Mutations in a minibinder designed against a DUF3168 protein

The target is a DUF3168 domain-containing protein from the Rhizobium/Agrobacterium group. Its binding site is a β-sheet face with exposed aromatic and aliphatic side chains, bordered by loops and the charged end of a helix.

Target sequence: MEEAVTAFLLADAKLSSLISSRVHWGRLPQTETRPYLILTLASATVDMAQSGRTGWAQSRLQLDGYAESASASKAISMAAFEVLEKARHRQAGVKIHSAIIDTIRDYLPVSTAGAALLYRNSIDLFIWHSR

Starting binder, 94 residues: SLEFIARLDVSPKDKKLLKKIFKLVRKALKDWKNVEITKYDKELGKLTYTAIDPNGKKRKLIVVYFEIDDKPDTYVAVAVLGSKKYFNEKINLN

This is the structural model for those sequences.
Amino acid sequence: MEEAVTAFLLADAKLSSLISSRVHWGRLPQTETRPYLILTLASATVDMAQSGRTGWAQSRLQLDGYAESASASKAISMAAFEVLEKARHRQAGVKIHSAIIDTIRDYLPVSTAGAALLYRNSIDLFIWHSR
Amino acid sequence: SLEFIARLDVSPKDKKLLKKIFKLVRKALKDWKNVEITKYDKELGKLTYTAIDPNGKKRKLIVVYFEIDDKPDTYVAVAVLGSKKYFNEKINLN
Repeated sequence: MEEAVTAFLLADAKLSSLISSRVHWGRLPQTETRPYLILTLASATVDMAQSGRTGWAQSRLQLDGYAESASASKAISMAAFEVLEKARHRQAGVKIHSAIIDTIRDYLPVSTAGAALLYRNSIDLFIWHSR
Repeated sequence: SLEFIARLDVSPKDKKLLKKIFKLVRKALKDWKNVEITKYDKELGKLTYTAIDPNGKKRKLIVVYFEIDDKPDTYVAVAVLGSKKYFNEKINLN
């Protein structure tokens, strides 16, 4: 599932125009150019179909857009959600069936020495997909 | 509502699917009031219902539906209220 999500996100022109290929799972690399997207797989539930690979799963996915303004951070996480919401075809062996937003949160920006304030927008979503 | 579905400019197959989903929603929300469809997005396979829960609070229920096989007559419908899954049902139109 993660590989397919990454492939969908990297293939989207709008998201690439905002963050290039700066899509990461779990944690930020030692260094990263702003802006970027962090993905976290919070949970997964599998519905076992008798026919095996034609079954489906439900996952909770967190999208974190990081940028040097609040509006830019939200634009990133929303663009990522829209890619997944509209990705109704197979990529990397996985079909994404649907996605919906559960919650959206804006975090207080943080400062780092010698850098502009870093804003974070977090979208928690449900995603339904093939196994 | 069934009247809302009847007025939609969609195929008879789509109306049959939406009617089956509506029955699932009514069953799940049997003790709720004013259950109404307020949004329908055919391309995304999404329905939004509003209703008043037993405590008098107005709530929004989102239903997503999708094909689980490459057969156009077999669907899954999942209803979510906030973080709570209300139902998850397989629907066969044949």

All structures and effects on binding described here are computed predictions, not laboratory measurements.

In the starting complex, binder strands 3 and 4 lay Ile62, Val64, Phe66, Val76, Val78 and Val80 across a target patch centered on Trp56, Ile100, Phe126 and Trp128. At its edge, binder Lys46 forms a salt bridge with target Glu85. Each mutant is built on and compared with the best design so far, called the incumbent, which is initially the starting binder.

The first mutant combines Y65E and V80F. Binder Tyr65 only grazes target Arg88, whereas Val80 rests against target Ile100, Phe126 and Trp128. Computed binding goes down sharply, and the mutant cannot be placed reliably on the target. A phenyl ring may be too large for the valine's space, although the new charge at position 65 could also contribute.

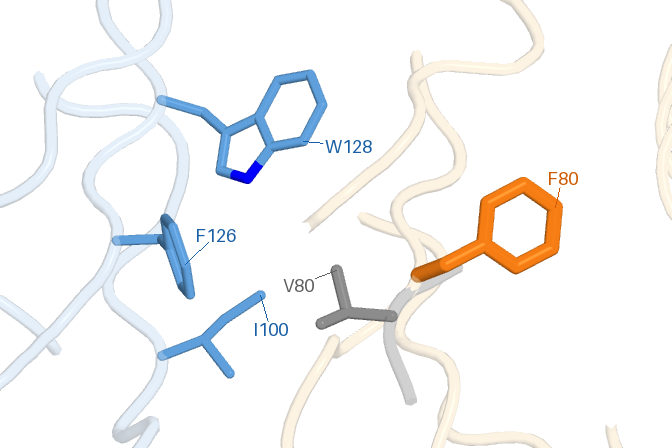
V80F beside target Ile100, Phe126 and Trp128, with the old side chain in gray, the new one in orange and target residues in blue. Each close-up shows one of several predicted models, with close polar atoms joined by dashes; the text follows the consensus of the predictions, so the two can differ.

F66Y and V78F alter two binder residues that meet target Trp128, with Phe66 also touching target Trp56 and His97. This mutant comes out far behind in the prediction. No dependable binding geometry emerges. Both mutations add bulk, a hydroxyl in one case and a ring in the other, which may crowd the surface around the tryptophans.

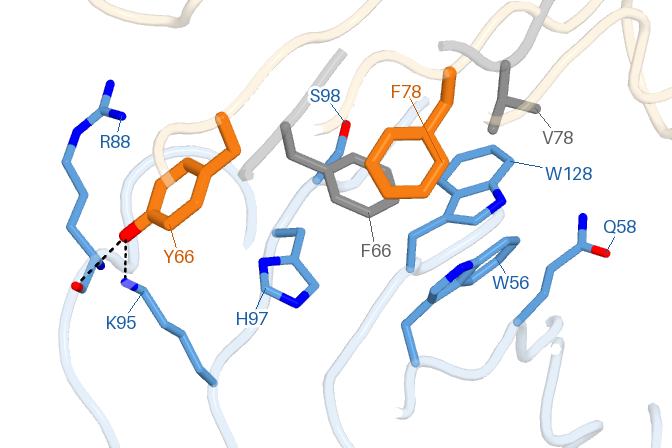
F66Y and V78F with nearby target residues, including Trp56, His97 and Trp128.

V64I lengthens a binder side chain lying against target Ser98 and Trp128, while D69A trims a loop residue with no persistent partner. The pair is predicted to diminish binding, and the arrangement of the complex becomes uncertain. Position 64 may lack room for even one more carbon, but an effect of losing the aspartate cannot be excluded.

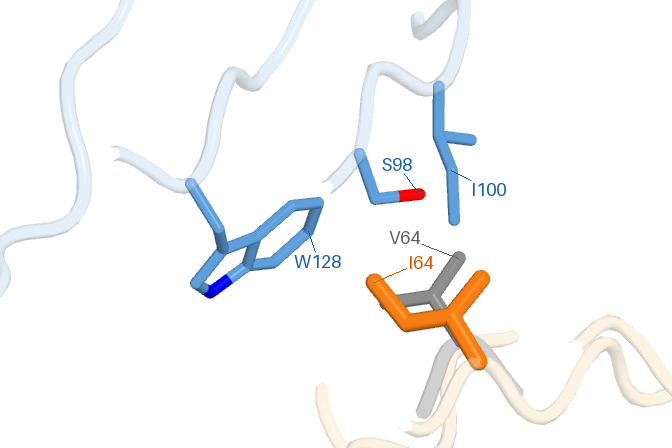
V64I with target Ser98, Ile100 and Trp128.

L44E and V64R introduce charges at two nonpolar positions. Binder Leu44 leans on target Glu85 and Lys86 and makes a backbone hydrogen bond to Arg88, while binder Val64 meets target Ser98 and Trp128. The predicted effect is strongly negative, leaving no credible docked structure. Glutamate could be repelled by target Glu85, and a long, charged arginine is probably hard to bury at position 64.

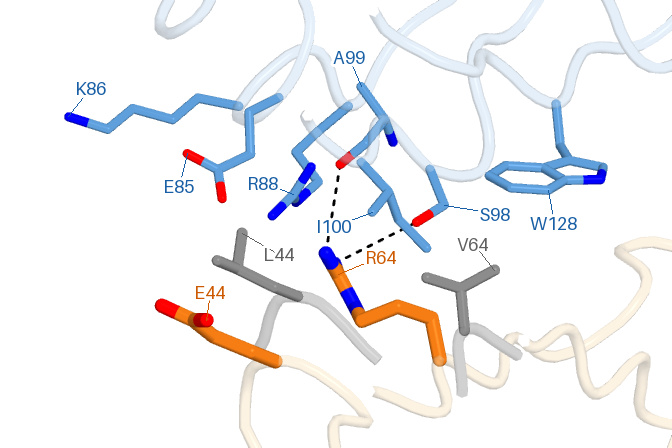
L44E and V64R amid target residues including Glu85, Lys86, Ser98 and Trp128.

F66Q replaces the binder ring that touches target Trp56, His97 and Trp128, and V78L enlarges another neighbor of Trp128. The mutant is expected to be a much weaker binder, and its placement is unresolved. Glutamine likely cannot supply the broad nonpolar face of phenylalanine, and leucine may overfill position 78.

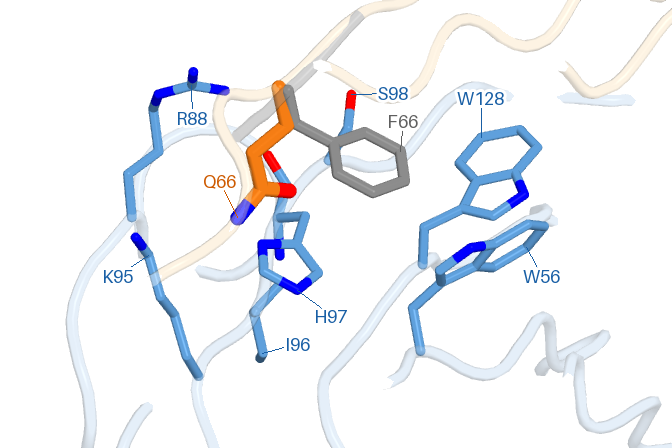
F66Q, with the mutant overlaid on the incumbent's pose, near target Trp56, His97 and Trp128.

K90V and N92D fall on binder strand 5, where neither original residue keeps a contact with the target. Computed binding goes up, and both mutations pass into the incumbent. Val90 just brushes target Gln50, and Asp92 has no lasting partner. Elsewhere, backbone hydrogen bonds appear from binder Glu43 to target His89 and from binder Tyr65 to target Arg88, while binder Lys46 and Asn88 lose hydrogen bonds to target Ala99 and Asp47, respectively. A subtle reseating may be responsible, but neither mutation can be credited alone.

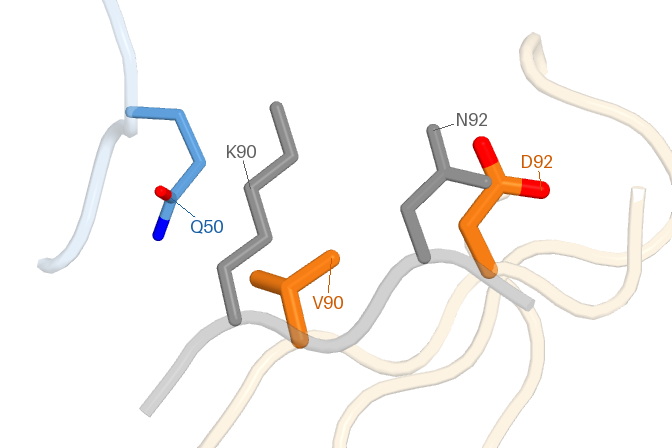
K90V and N92D with target Gln50.

L2N and K20R change residues in binder helices 1 and 2 that do not engage the target. The mutant comes out behind in the prediction. The new residues make no steady contacts either, yet the recently gained backbone hydrogen bonds disappear, as does the bond from binder Ser83 to target Asp102. The cause is presumably indirect, since local contacts do not explain it.

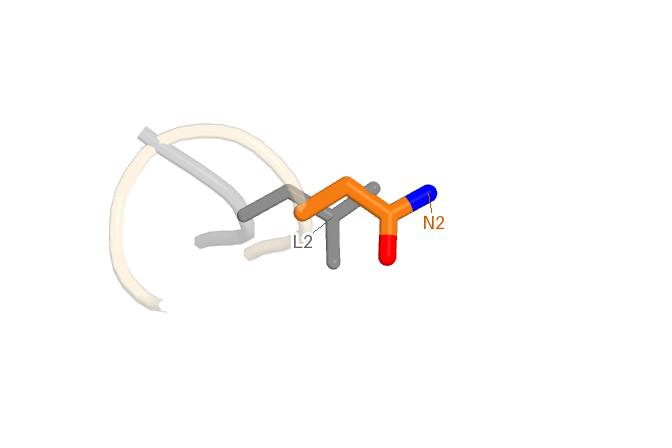
L2N, with no target residue near enough to be drawn.

V64L and V80I each add one carbon to the binder. In the incumbent, Val64 touches target Ser98, Ile100 and Trp128, and Val80 also meets target Ile100. These mutations are predicted to diminish binding greatly, and no well-defined complex results. Hydrophobic character is preserved, so size or shape is the likelier problem.

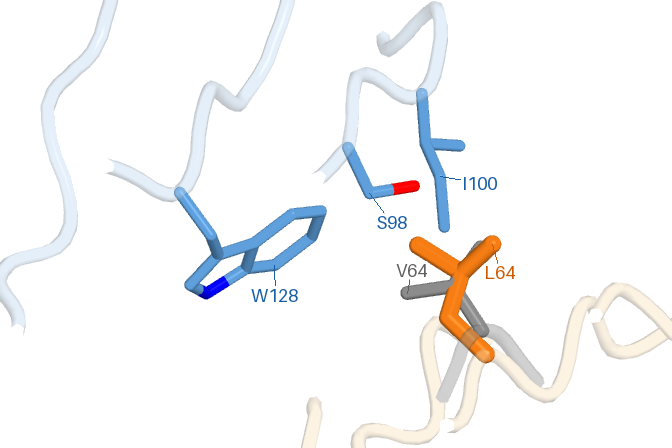
V64L, with the mutant superposed on the incumbent's pose, beside target Ser98, Ile100 and Trp128.

I37L affects a binder strand 1 residue without a target partner, and I62T affects one that rests on target Ile100. The predicted effect is negative. Thr62 still meets Ile100, and binder Lys46 gains contacts with target Glu85 and Ala99, but hydrogen bonds from binder Glu43, Tyr65 and Ser83 are lost. A smaller, polar threonine may cover the target isoleucine less well, though I37L could also disturb the fold.

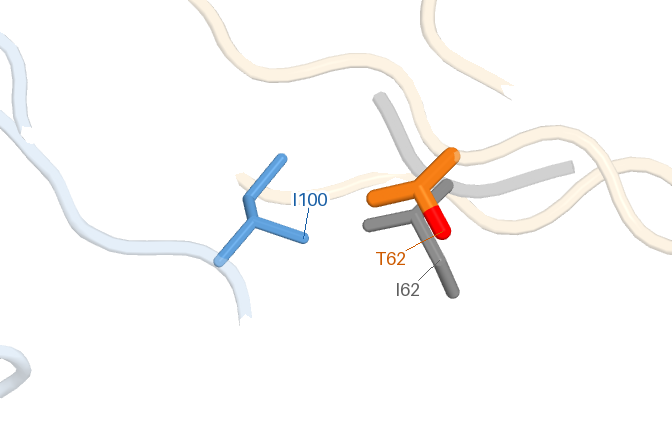
I62T with target Ile100.

The next mutant carries Y65Q and G82Y. Binder Tyr65 has a backbone hydrogen bond to target Arg88, and binder Gly82 lightly touches target Asp102 and Phe126. Computed binding is essentially unchanged, so the incumbent stays. Gln65 loses that bond, and Tyr82 merely skims Asp102. Other polar contacts are exchanged, with binder Asp69 gaining a salt bridge to target Arg90, so gains and losses may cancel.

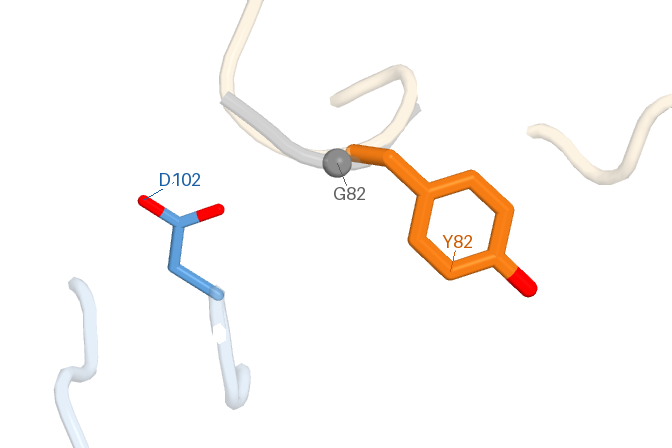
G82Y with target Asp102.

G45S, F66L and S83A are made together. Binder Gly45 grazes target Arg88, Phe66 lies against target Trp56, His97 and Trp128, and Ser83 hydrogen-bonds to target Asp102. The mutant falls far behind in the prediction. Leu66 keeps the same neighbors, but the binder shifts: Ser45 sits marginally against target His97, Ala83 trades its hydrogen bonds for contact with target Phe126, and Leu44 leaves target Lys86. Removing both an aromatic ring and a polar anchor may let the binder slide into a less favorable position.

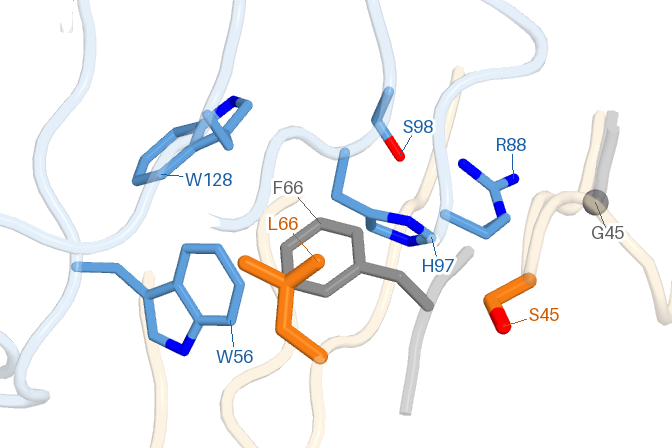
F66L and G45S with target Trp56, Arg88, His97, Ser98 and Trp128.

D14I, K85I and N88Q span binder helix 2 and strand 5. Asp14 has no regular target contact, Lys85 hydrogen-bonds to target Gln58, and Asn88 rests on target Trp56. The combination is predicted to boost binding and becomes the incumbent. Ile85 now lies against target Phe126, while Gln88 touches target Met48 and Trp56 and hydrogen-bonds to Gln58 and Trp128. Binder Ile14 remains unengaged, and binder Asp69 pairs with target Arg90. Wider nonpolar coverage and the longer reach of glutamine are plausible reasons, although no mutation is tested separately.

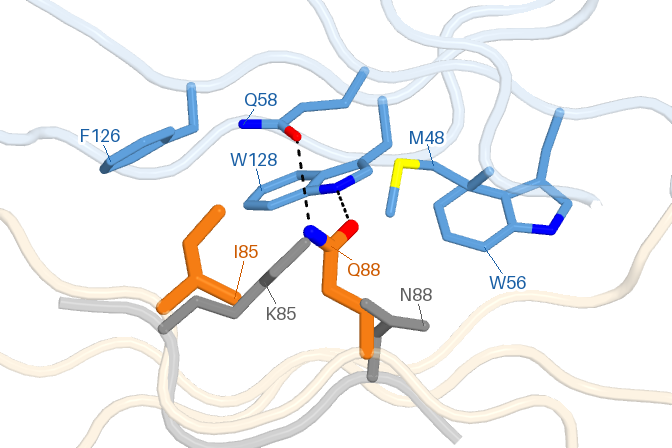
K85I and N88Q with target Met48, Trp56, Gln58, Phe126 and Trp128.

K71L changes a binder loop residue in faint contact with target Thr54, and V80Y changes the valine set against target Ile100, Phe126 and Trp128. Computed binding drops steeply, with no trustworthy orientation for the binder. Together with the earlier phenylalanine mutant, this suggests that position 80 cannot house an aromatic ring.

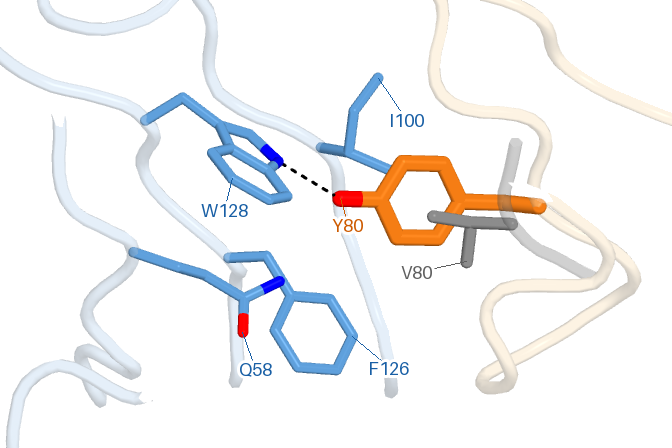
V80Y with target Gln58, Ile100, Phe126 and Trp128.

I62F and V78Y put rings where binder Ile62 meets target Ile100 and binder Val78 meets target Trp128. A much weaker binder is expected, and its contacts cannot be assigned with confidence. The larger side chains probably hold the two sheets apart, consistent with the other mutants that enlarge position 78.

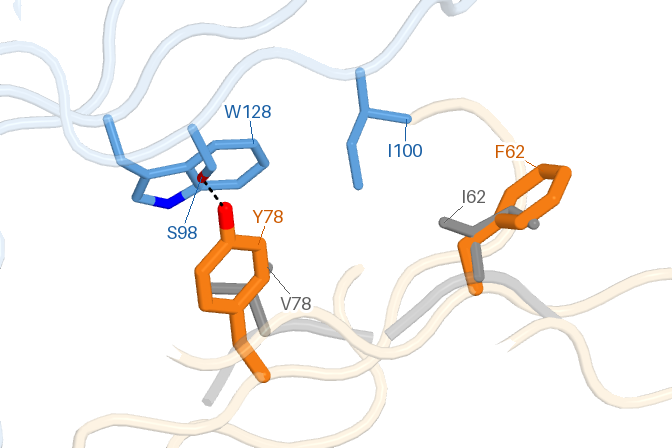
I62F and V78Y with target Ser98, Ile100 and Trp128.

E67R reverses one binder charge and K71A removes another, at residues that only skim target His97 and Thr54, respectively. The predicted effect is neutral, and the incumbent is retained. Arg67 stays in marginal contact with His97, while Ala71 has no steady partner. These peripheral side chains appear to contribute little.

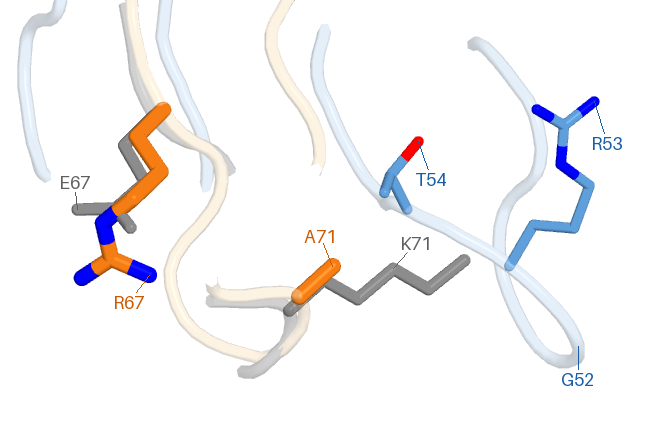
E67R and K71A with target Gly52, Arg53 and Thr54.

E67Q neutralizes the same binder glutamate near target His97, and V80L extends the valine that contacts target Ile100, Phe126 and Trp128. Computed binding goes down. Gln67 still grazes His97, and Leu80 keeps the aromatic partners but loses Ile100. Binder Ile62 also parts from target Ile100, and binder Gln88 loses its hydrogen bond to target Trp128. Since position 67 seems tolerant, leucine disturbing the nearby packing is the likelier cause.

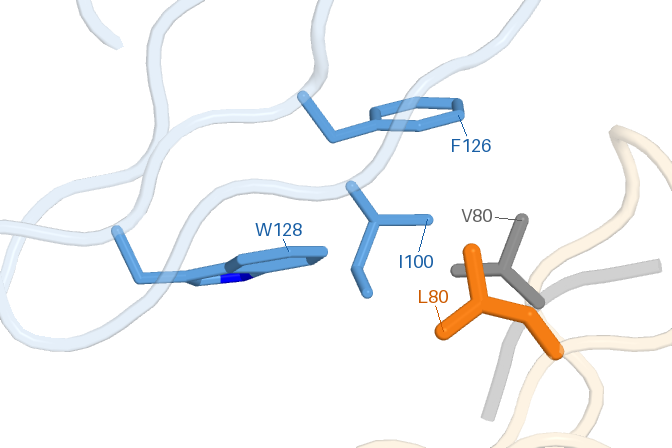
V80L with target Ile100, Phe126 and Trp128.

I5V and V64A shorten two binder side chains. Ile5, in helix 1, has no stable target contact, whereas Val64 presses on target Ser98 and Ile100. The mutant comes out ahead in the prediction, and both mutations are kept. Ala64 scarcely reaches those residues, and binder Val80 loses contact with target Trp128, but binder Lys46 now lies against target Glu85 and hydrogen-bonds to the backbone of Ala99. Every mutant with a larger residue at position 64 falls behind, so alanine may let the sheets settle together more comfortably, although I5V could share in the effect.

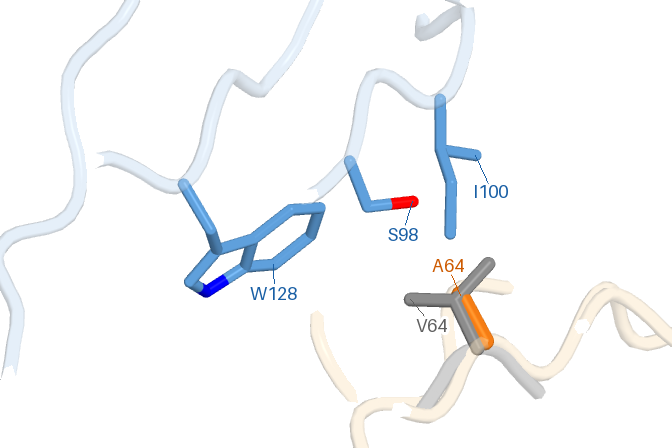
V64A with target Ser98, Ile100 and Trp128.

This last incumbent is the best design overall, carrying I5V, D14I, V64A, K85I, N88Q, K90V and N92D. It is expected to be a much stronger binder than the starting design, and its interface is predicted with confidence.

Final sequence: SLEFVARLDVSPKIKKLLKKIFKLVRKALKDWKNVEITKYDKELGKLTYTAIDPNGKKRKLIVAYFEIDDKPDTYVAVAVLGSKIYFQEVIDLN

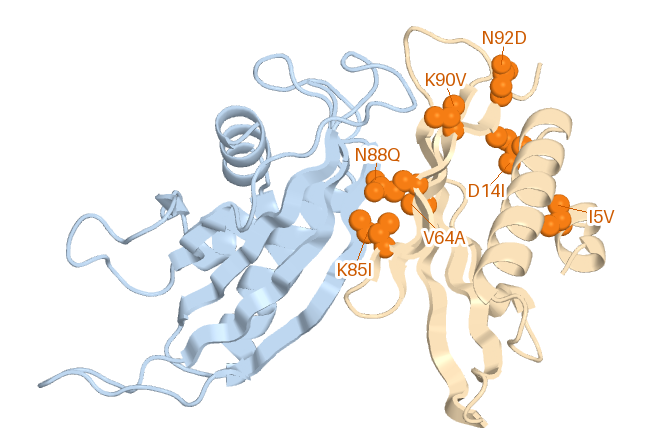
The final complex, with the target in pale blue, the binder in pale orange and side chains that differ from the start as orange spheres.

The predictions favor a binder that meets this target with a compact, nonpolar sheet face. Binder Phe66 supplies a ring against target Trp56, His97 and Trp128. Around it, β-branched side chains cover the patch: Ile62 on target Ile100, Val76 on target Trp56, Val78 on target Trp128, and Val80 on target Ile100 and Phe126. Position 64 appears best kept small. Along strand 5, the favored design places Ile85 against target Gln58 and Phe126 and Val90 against target Trp56, while Gln88 touches target Met48 and hydrogen-bonds to Trp128.

At the rim, the predictions favor complementary, mostly polar groups. Binder Lys46 pairs with target Glu85, Asp69 with target Arg90 and Lys95, and Ser83 with target Asp102. Binder Glu43 adds a backbone hydrogen bond to target Arg88, and Leu44 covers target Glu85 and Lys86. Because the mutations come in groups, preferences at single positions remain inferences. On that basis, the predictions argue against added bulk at binder positions 62, 64, 78 and 80, polar or charged replacements in the nonpolar center, and substitution of Phe66.